The target is a DUF11 domain-containing protein from Geomonas silvestris.

Target sequence: MNAAILVSEAVRNLTKGGVFATSASVLPGELLEYRMSVTNAGTLPASSVTLTSPLPGNSSTVPSTLRISTSPSGDGPPCAAALCGTLQGAAGNLVARLGSGATESSGGTLQPGKTLYVFFRVKVE

Starting binder sequence: MKYKVTLKSGQEVILDDKIGFPLYDEEEEEDDDLTVYPPPATVNAELPNGEKLEAHPSDIVDEEEL

Predicted starting complex, target first:
Amino acid sequence: MNAAILVSEAVRNLTKGGVFATSASVLPGELLEYRMSVTNAGTLPASSVTLTSPLPGNSSTVPSTLRISTSPSGDGPPCAAALCGTLQGAAGNLVARLGSGATESSGGTLQPGKTLYVFFRVKVE
Amino acid sequence: MKYKVTLKSGQEVILDDKIGFPLYDEEEEEDDDLTVYPPPATVNAELPNGEKLEAHPSDIVDEEEL
């Protein structure tokens, strides 16, 4: 059962047409997309699954670009709500409540072997 | 298809799907551009036995297709 939850992060420069990588080069005014993956690598269901991330400094979140997907592609379809959960932007933090049965205030269930991807875009100031 | 994920602890986990670990660093820099990195995320969860889990991106050091 060890190491039941894995988290991975990537970023791409949308304006320059970059691919997801560990870092990106950017100029002020350009758009970035961040991807966080959350995987249940254990053999038991994980409940109350909640991702929290600080928002990047010197940038602003682009409205309506927050999404949860079952695909690692930034161009993939959004996840169906019954499978994914909800996203919230808090002052200074991104909070994603992930998995089946997630609500505005609690994380849901992520079954063994499943991965969810959280995307959001920012404009660099 | 199988993927091997290696943790900072040295532990290895075999998965049937990839986690999306980036395989390379951005190569284009030094054109007056800034380099940015994702802010450190934290994931919290709970197992059926009541065990609390907390995970960070720094826990993972590699993903390899088998």

All structures and outcomes here are computed predictions of the binding interface, not measurements.

Could D33N, P38L and N44I cost the starting binder some of its grip?

Result: Yes, the predicted grip loosens. N33 trades a salt bridge to target K16 for a hydrogen bond, while L38 and I44 add packing against target T22 and T50, respectively. The pose shifts and binder A41 loses its hydrogen bond to target E9, which may offset the added packing. The starting binder remains the current lead.

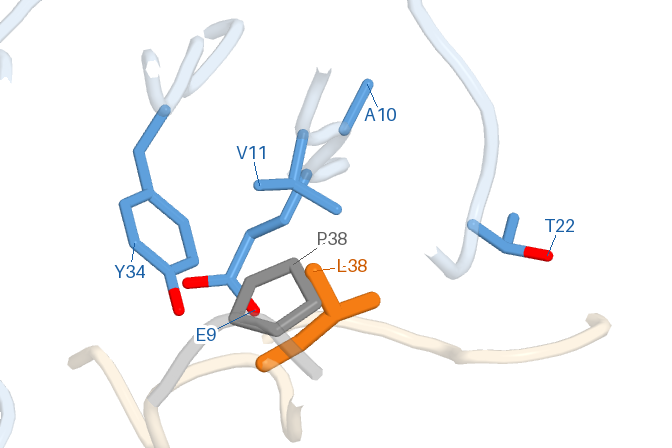
P38L near target E9, A10, V11, T22 and Y34, with the old side chain gray, the new one orange and target residues blue. The close-ups each come from a single predicted structure, whose polar contacts are dashed; the text follows the consensus of the predictions, so the two can differ.

I need a binder at least as good as the current lead. Does the design with D16N and E28D clear that bar?

Result: Yes, it roughly matches the predicted binding, though neither substitution is kept. Binder loop position 16 makes no lasting contact either way. D28 gains a hydrogen bond to target S25, apparently worth little.

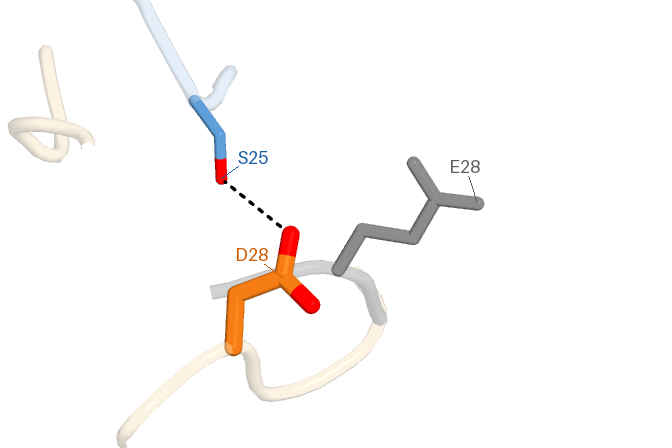
E28D beside target S25.

If the design with E28D, D33N and L34Q were made, would it lose grip?

Result: No, its predicted grip stays about the same, so the lead stands. D28 now rests against target S25, and Q34 preserves the backbone pairing with target V26. N33 again hydrogen-bonds to target K16, suggesting that a neutral polar partner can suffice.

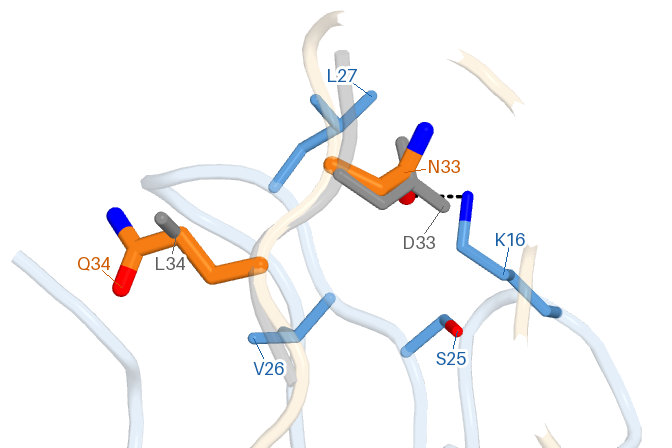
D33N and L34Q with target K16, S25, V26 and L27.

Does the design with I19V and L34Q bind more tightly than the current lead?

Result: No, it is predicted to bind about as tightly and is set aside. The shorter V19 loses contact with target S37 and T39, only grazing target G113 and T115. Q34 still pairs with target V26, plausibly because a backbone bond asks little of the side chain.

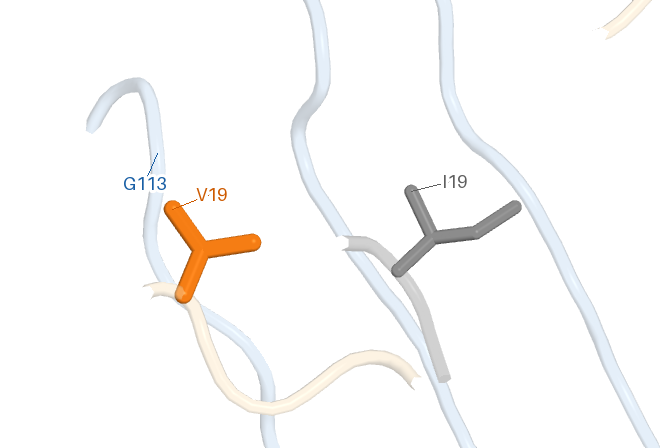
I19V near target G113, with the old binder overlaid on the new pose.

Can you tell me how binding shifts, if at all, with L23K, L34Q and A55S?

Result: Predicted binding shifts upward, and this design becomes the current lead. Loop residue K23 gains a backbone bond to target T22. S55 keeps alanine's packing on target I5 and adds a hydrogen bond to its backbone, as a small hydroxyl side chain can. These bonds seem likelier contributors than Q34, which retains its pairing and appeared in two unimproved designs.

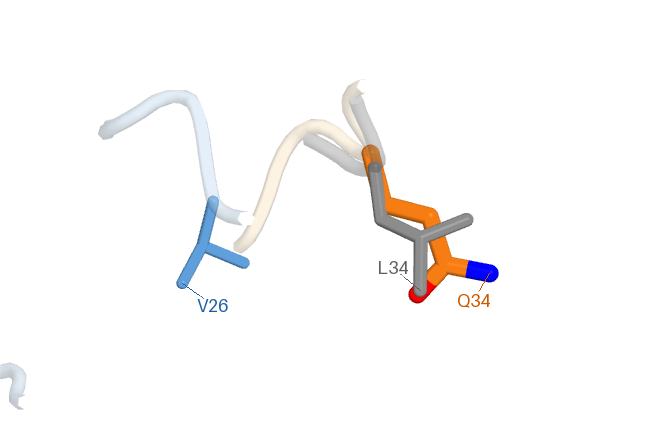
L34Q beside target V26.

Could G20I, D33W and A41L cost the binder some grip?

Result: Yes, the modelled grip loosens, and all three are dropped. I20 loses glycine's backbone bond to target R35, and W33 gives up the salt bridge to target K16. L41 adds packing on target V7 and M36 but forfeits the bond to target E9. The added bulk seems a poor exchange for polar contacts.

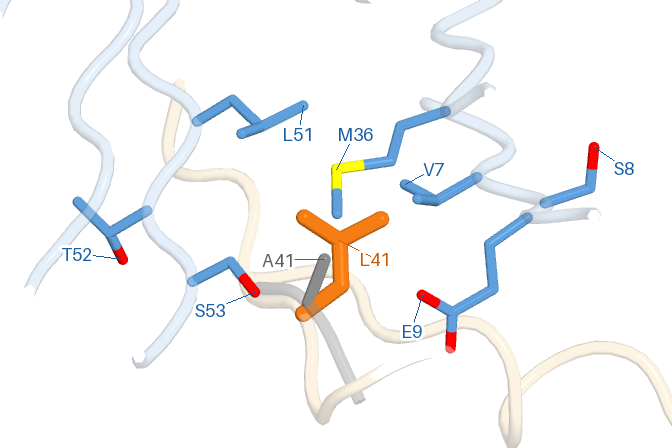
A41L among target V7, E9, M36, L51 and S53.

I need to at least match the current lead. Do L15I, D33Y and A41N manage that?

Result: No, predicted binding falls short. I15 weakens a strand's contact with target A41, and Y33 leans on target K16 without the salt bridge. N41 hydrogen-bonds to target E9 and S53 but leaves target L51. Binder I19 and G20 also lose their bonds to target S37 and R35.

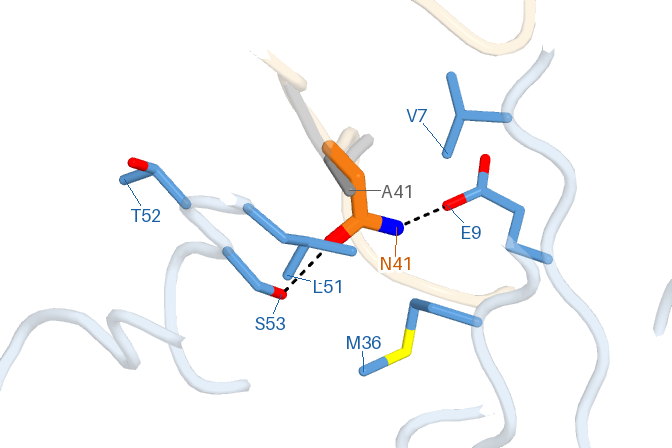
A41N near target E9, L51 and S53.

Would a design with K18L, F21L and A45Q lose grip?

Result: Yes, its grip is expected to loosen. L18 loses lysine's faint contacts, while position 21 still only brushes target S8. Q45 moves from target V49 to target A46, perhaps because a long polar side chain fits poorly where alanine sat.

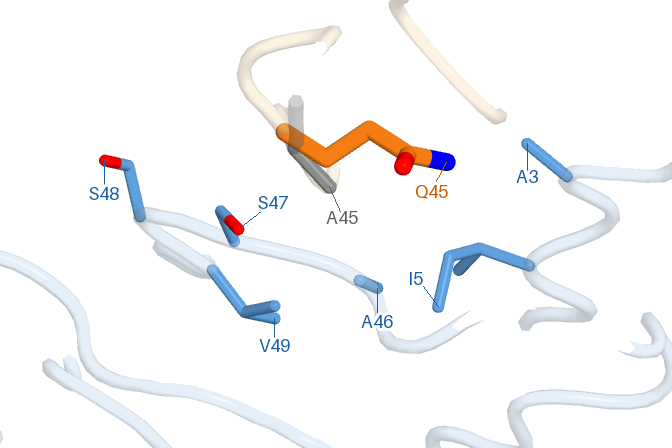
A45Q near target I5, A46 and V49.

Do Q11N, T35S and E46Y make the binder hold more tightly?

Result: No, less tightly in the prediction. The shorter N11 no longer reaches target M1, and S35 retains only a glancing contact with target A24. Y46 keeps the backbone bonds to target S47 and adds packing on target S48. These small changes do not clearly explain the decline.

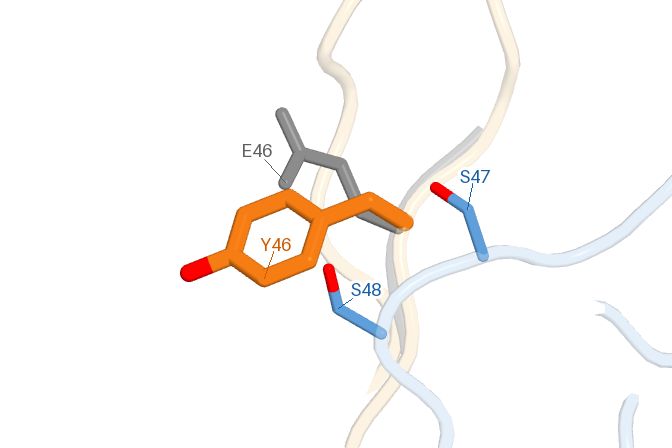
E46Y beside target S47 and S48.

How does binding shift, if at all, with K18P, I19V and P38Q?

Result: It is predicted to rise, making this design the current lead. P18 turns fleeting contacts into packing on target P72 and a backbone bond to target Y117, possibly by stiffening its loop. V19 keeps the bond to target S37 this time and packs on target S8. Q38 gives up target V11 but hydrogen-bonds to the backbone of target A10. No single substitution can be credited.

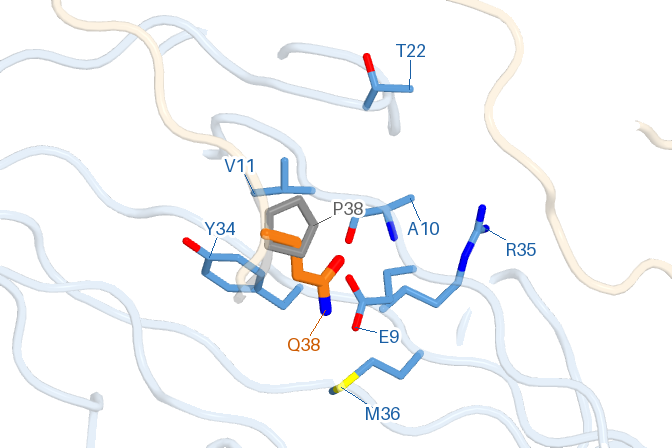
P38Q near target E9, A10, V11 and Y34.

Could P22N and N44L weaken the binder's hold?

Result: Yes, the predicted hold weakens. N22 swaps proline's packing on target A10, A21 and T22 for a hydrogen bond to the backbone of target F20. Binder Y24 also loses its pairing with target T22, so proline may help position this loop. L44 simply preserves the backbone bond to target T50.

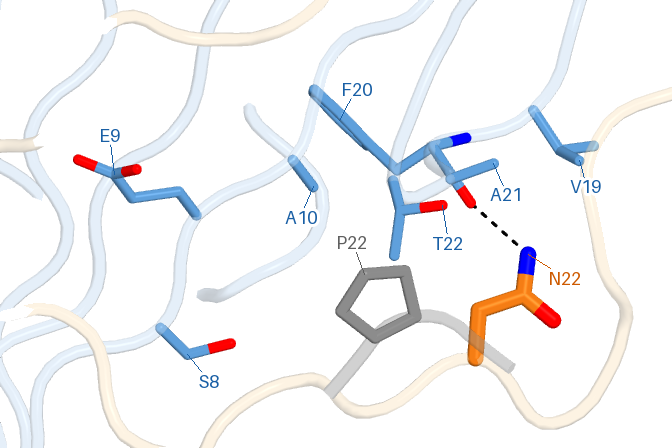
P22N near target A10, F20, A21 and T22.

I need something no worse than the current lead. Does the design with L7N and N44Y qualify?

Result: No, it is predicted to fall far short. Polar N7 loses leucine's hydrophobic contact with target L6, a plausible cost. Y44 keeps the backbone bond to target T50, but its ring adds no steady contact.

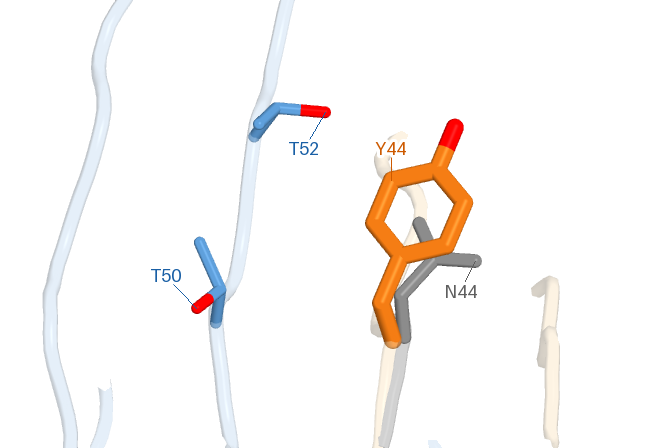
N44Y beside target T50 and T52.

If Q11K and A45L were introduced, would the binder lose grip?

Result: Yes, the computed grip loosens sharply. K11 still packs on target M1. L45, however, leaves target V49 for target I5 and A46, and binder S55 loses its bond to target I5. As with glutamine, a larger residue at 45 may not fit.

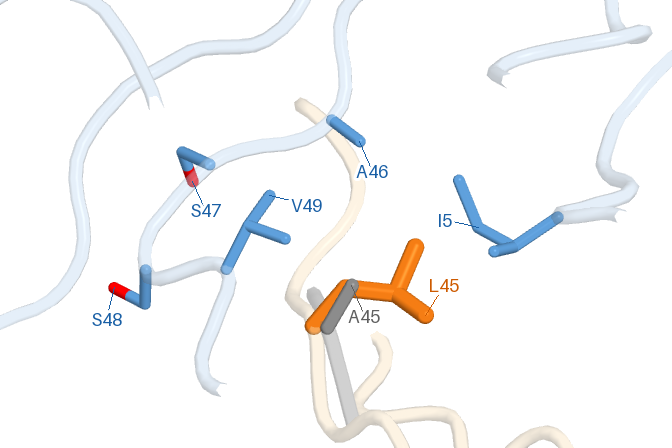
A45L near target I5, A46 and V49.

Does the design with V5R and V43R bind more tightly than the current lead?

Result: No, it is predicted to bind far less tightly, and its placement on the target is uncertain. Binder V5 only grazed target L6, whereas V43 nestled among target I5, V7, V38 and L51. A long, charged arginine probably suits that hydrophobic patch badly.

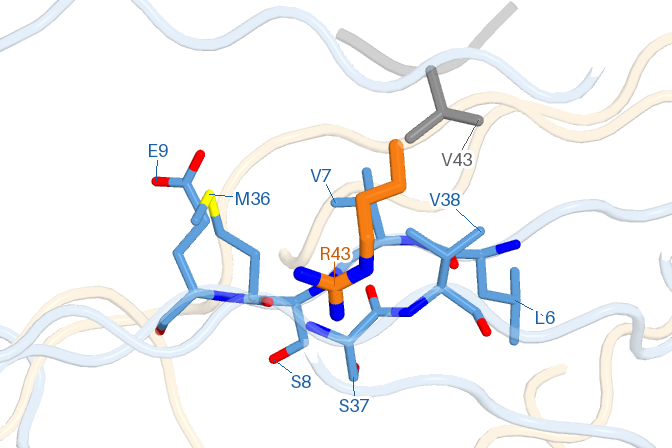
V43R near target V7, M36 and V38, with the variant overlaid on the earlier design's pose.

Could you say how binding shifts, if at all, with P22S, E26W and I60T?

Result: Predicted binding drops steeply. S22 loses all of proline's steady contacts, while W26 and T60, like their predecessors, merely skim the target. Binder P18 also releases target P72 and Y117. The loss again suggests that the proline at 22 supports this loop.

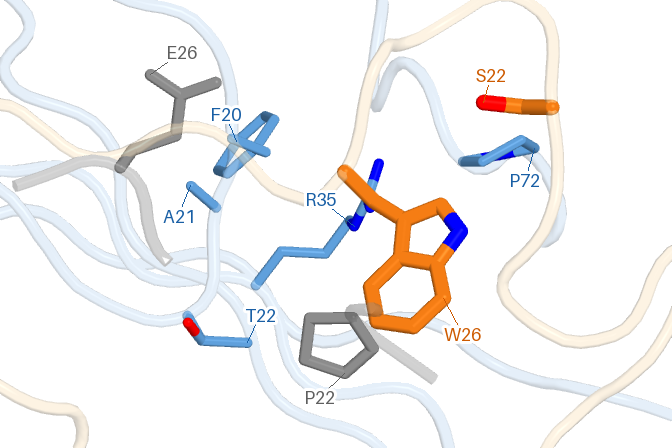
E26W and P22S near target F20, A21, T22 and R35, with the old binder overlaid on the new pose.

Could T42N, V43S and A45M cost the binder some of its grip?

Result: Yes, the predicted grip loosens greatly, and no reliable pose emerges. In the current lead, this strand pairs with target T52 through T42 and meets hydrophobic target residues through V43 and A45. Polar serine and bulky methionine could each disturb that fit.

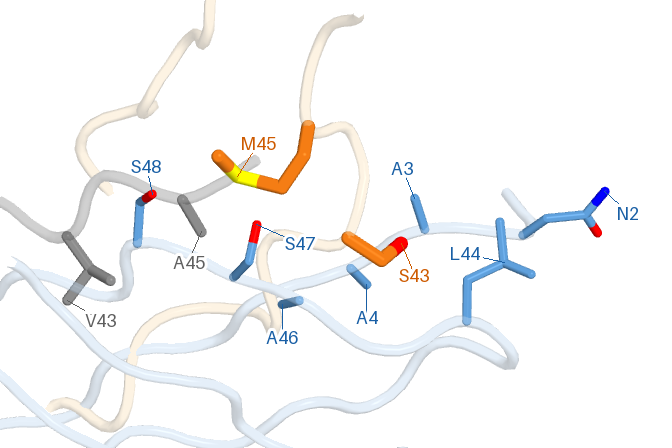
A45M and V43S near target A4, L44 and A46, with the variant overlaid on the earlier design's pose.

I need a binder at least as good as the current lead. Does the design with E26P and Q38L clear that bar?

Result: Yes, its predicted binding surpasses the lead's, and both substitutions are kept. P26 replaces glancing contacts with packing on target A21. L38 gives up the hydrogen bond to target A10 and the contact with target Y34, but packs on target V11 and T22. Closer nonpolar packing may explain the gain, although L38 also appeared in the first, weaker design, so context seems to matter.

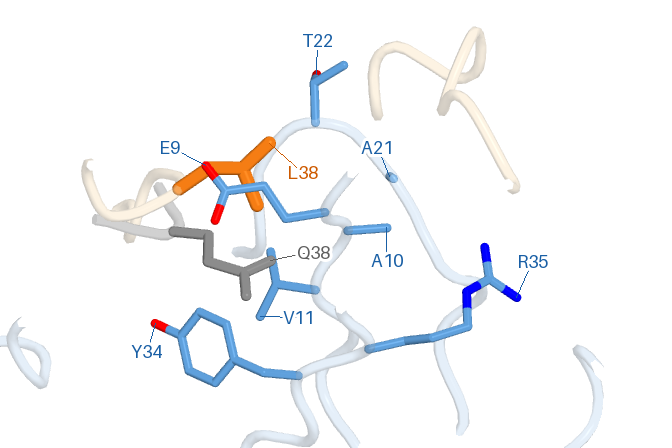
Q38L near target E9, A10, V11, T22 and Y34.

This last design is the best overall, with a confidently modelled interface and far better predicted binding than the start. It carries K18P, I19V, L23K, E26P, L34Q, P38L and A55S.

Final binder sequence: MKYKVTLKSGQEVILDDPVGFPKYDPEEEEDDDQTVYLPPATVNAELPNGEKLESHPSDIVDEEEL

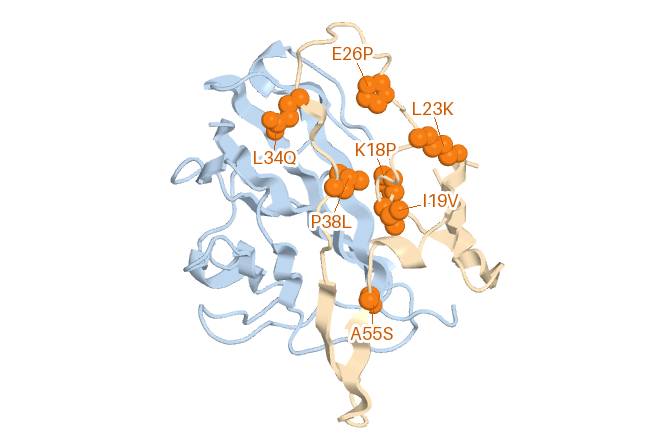
The final complex, with the target pale blue, the binder pale orange and side chains that differ from the start as orange spheres.

The predictions favor a binder that pairs backbones with the target: binder positions 34 and 36 with target V26 and A24, and binder 42, 44 and 46 with target T52, T50 and S47. They favor hydrophobic binder residues at 7 and 43, facing target L6 and the patch around target V7 and L51, with a small alanine at 45 and serine at 55 beside target I5. In the binder's loops, they favor prolines at 18, 22 and 26, glycine at 20, leucine at 38 in this setting, and aspartate or asparagine at 33 facing target K16.

Since substitutions always came in groups, the warnings are inferences. The predictions argue against polar or charged residues at binder 7 and 43, larger ones at 41 and 45, aromatics at 33, bulky hydrophobic residues at 44, and replacing the proline at 22.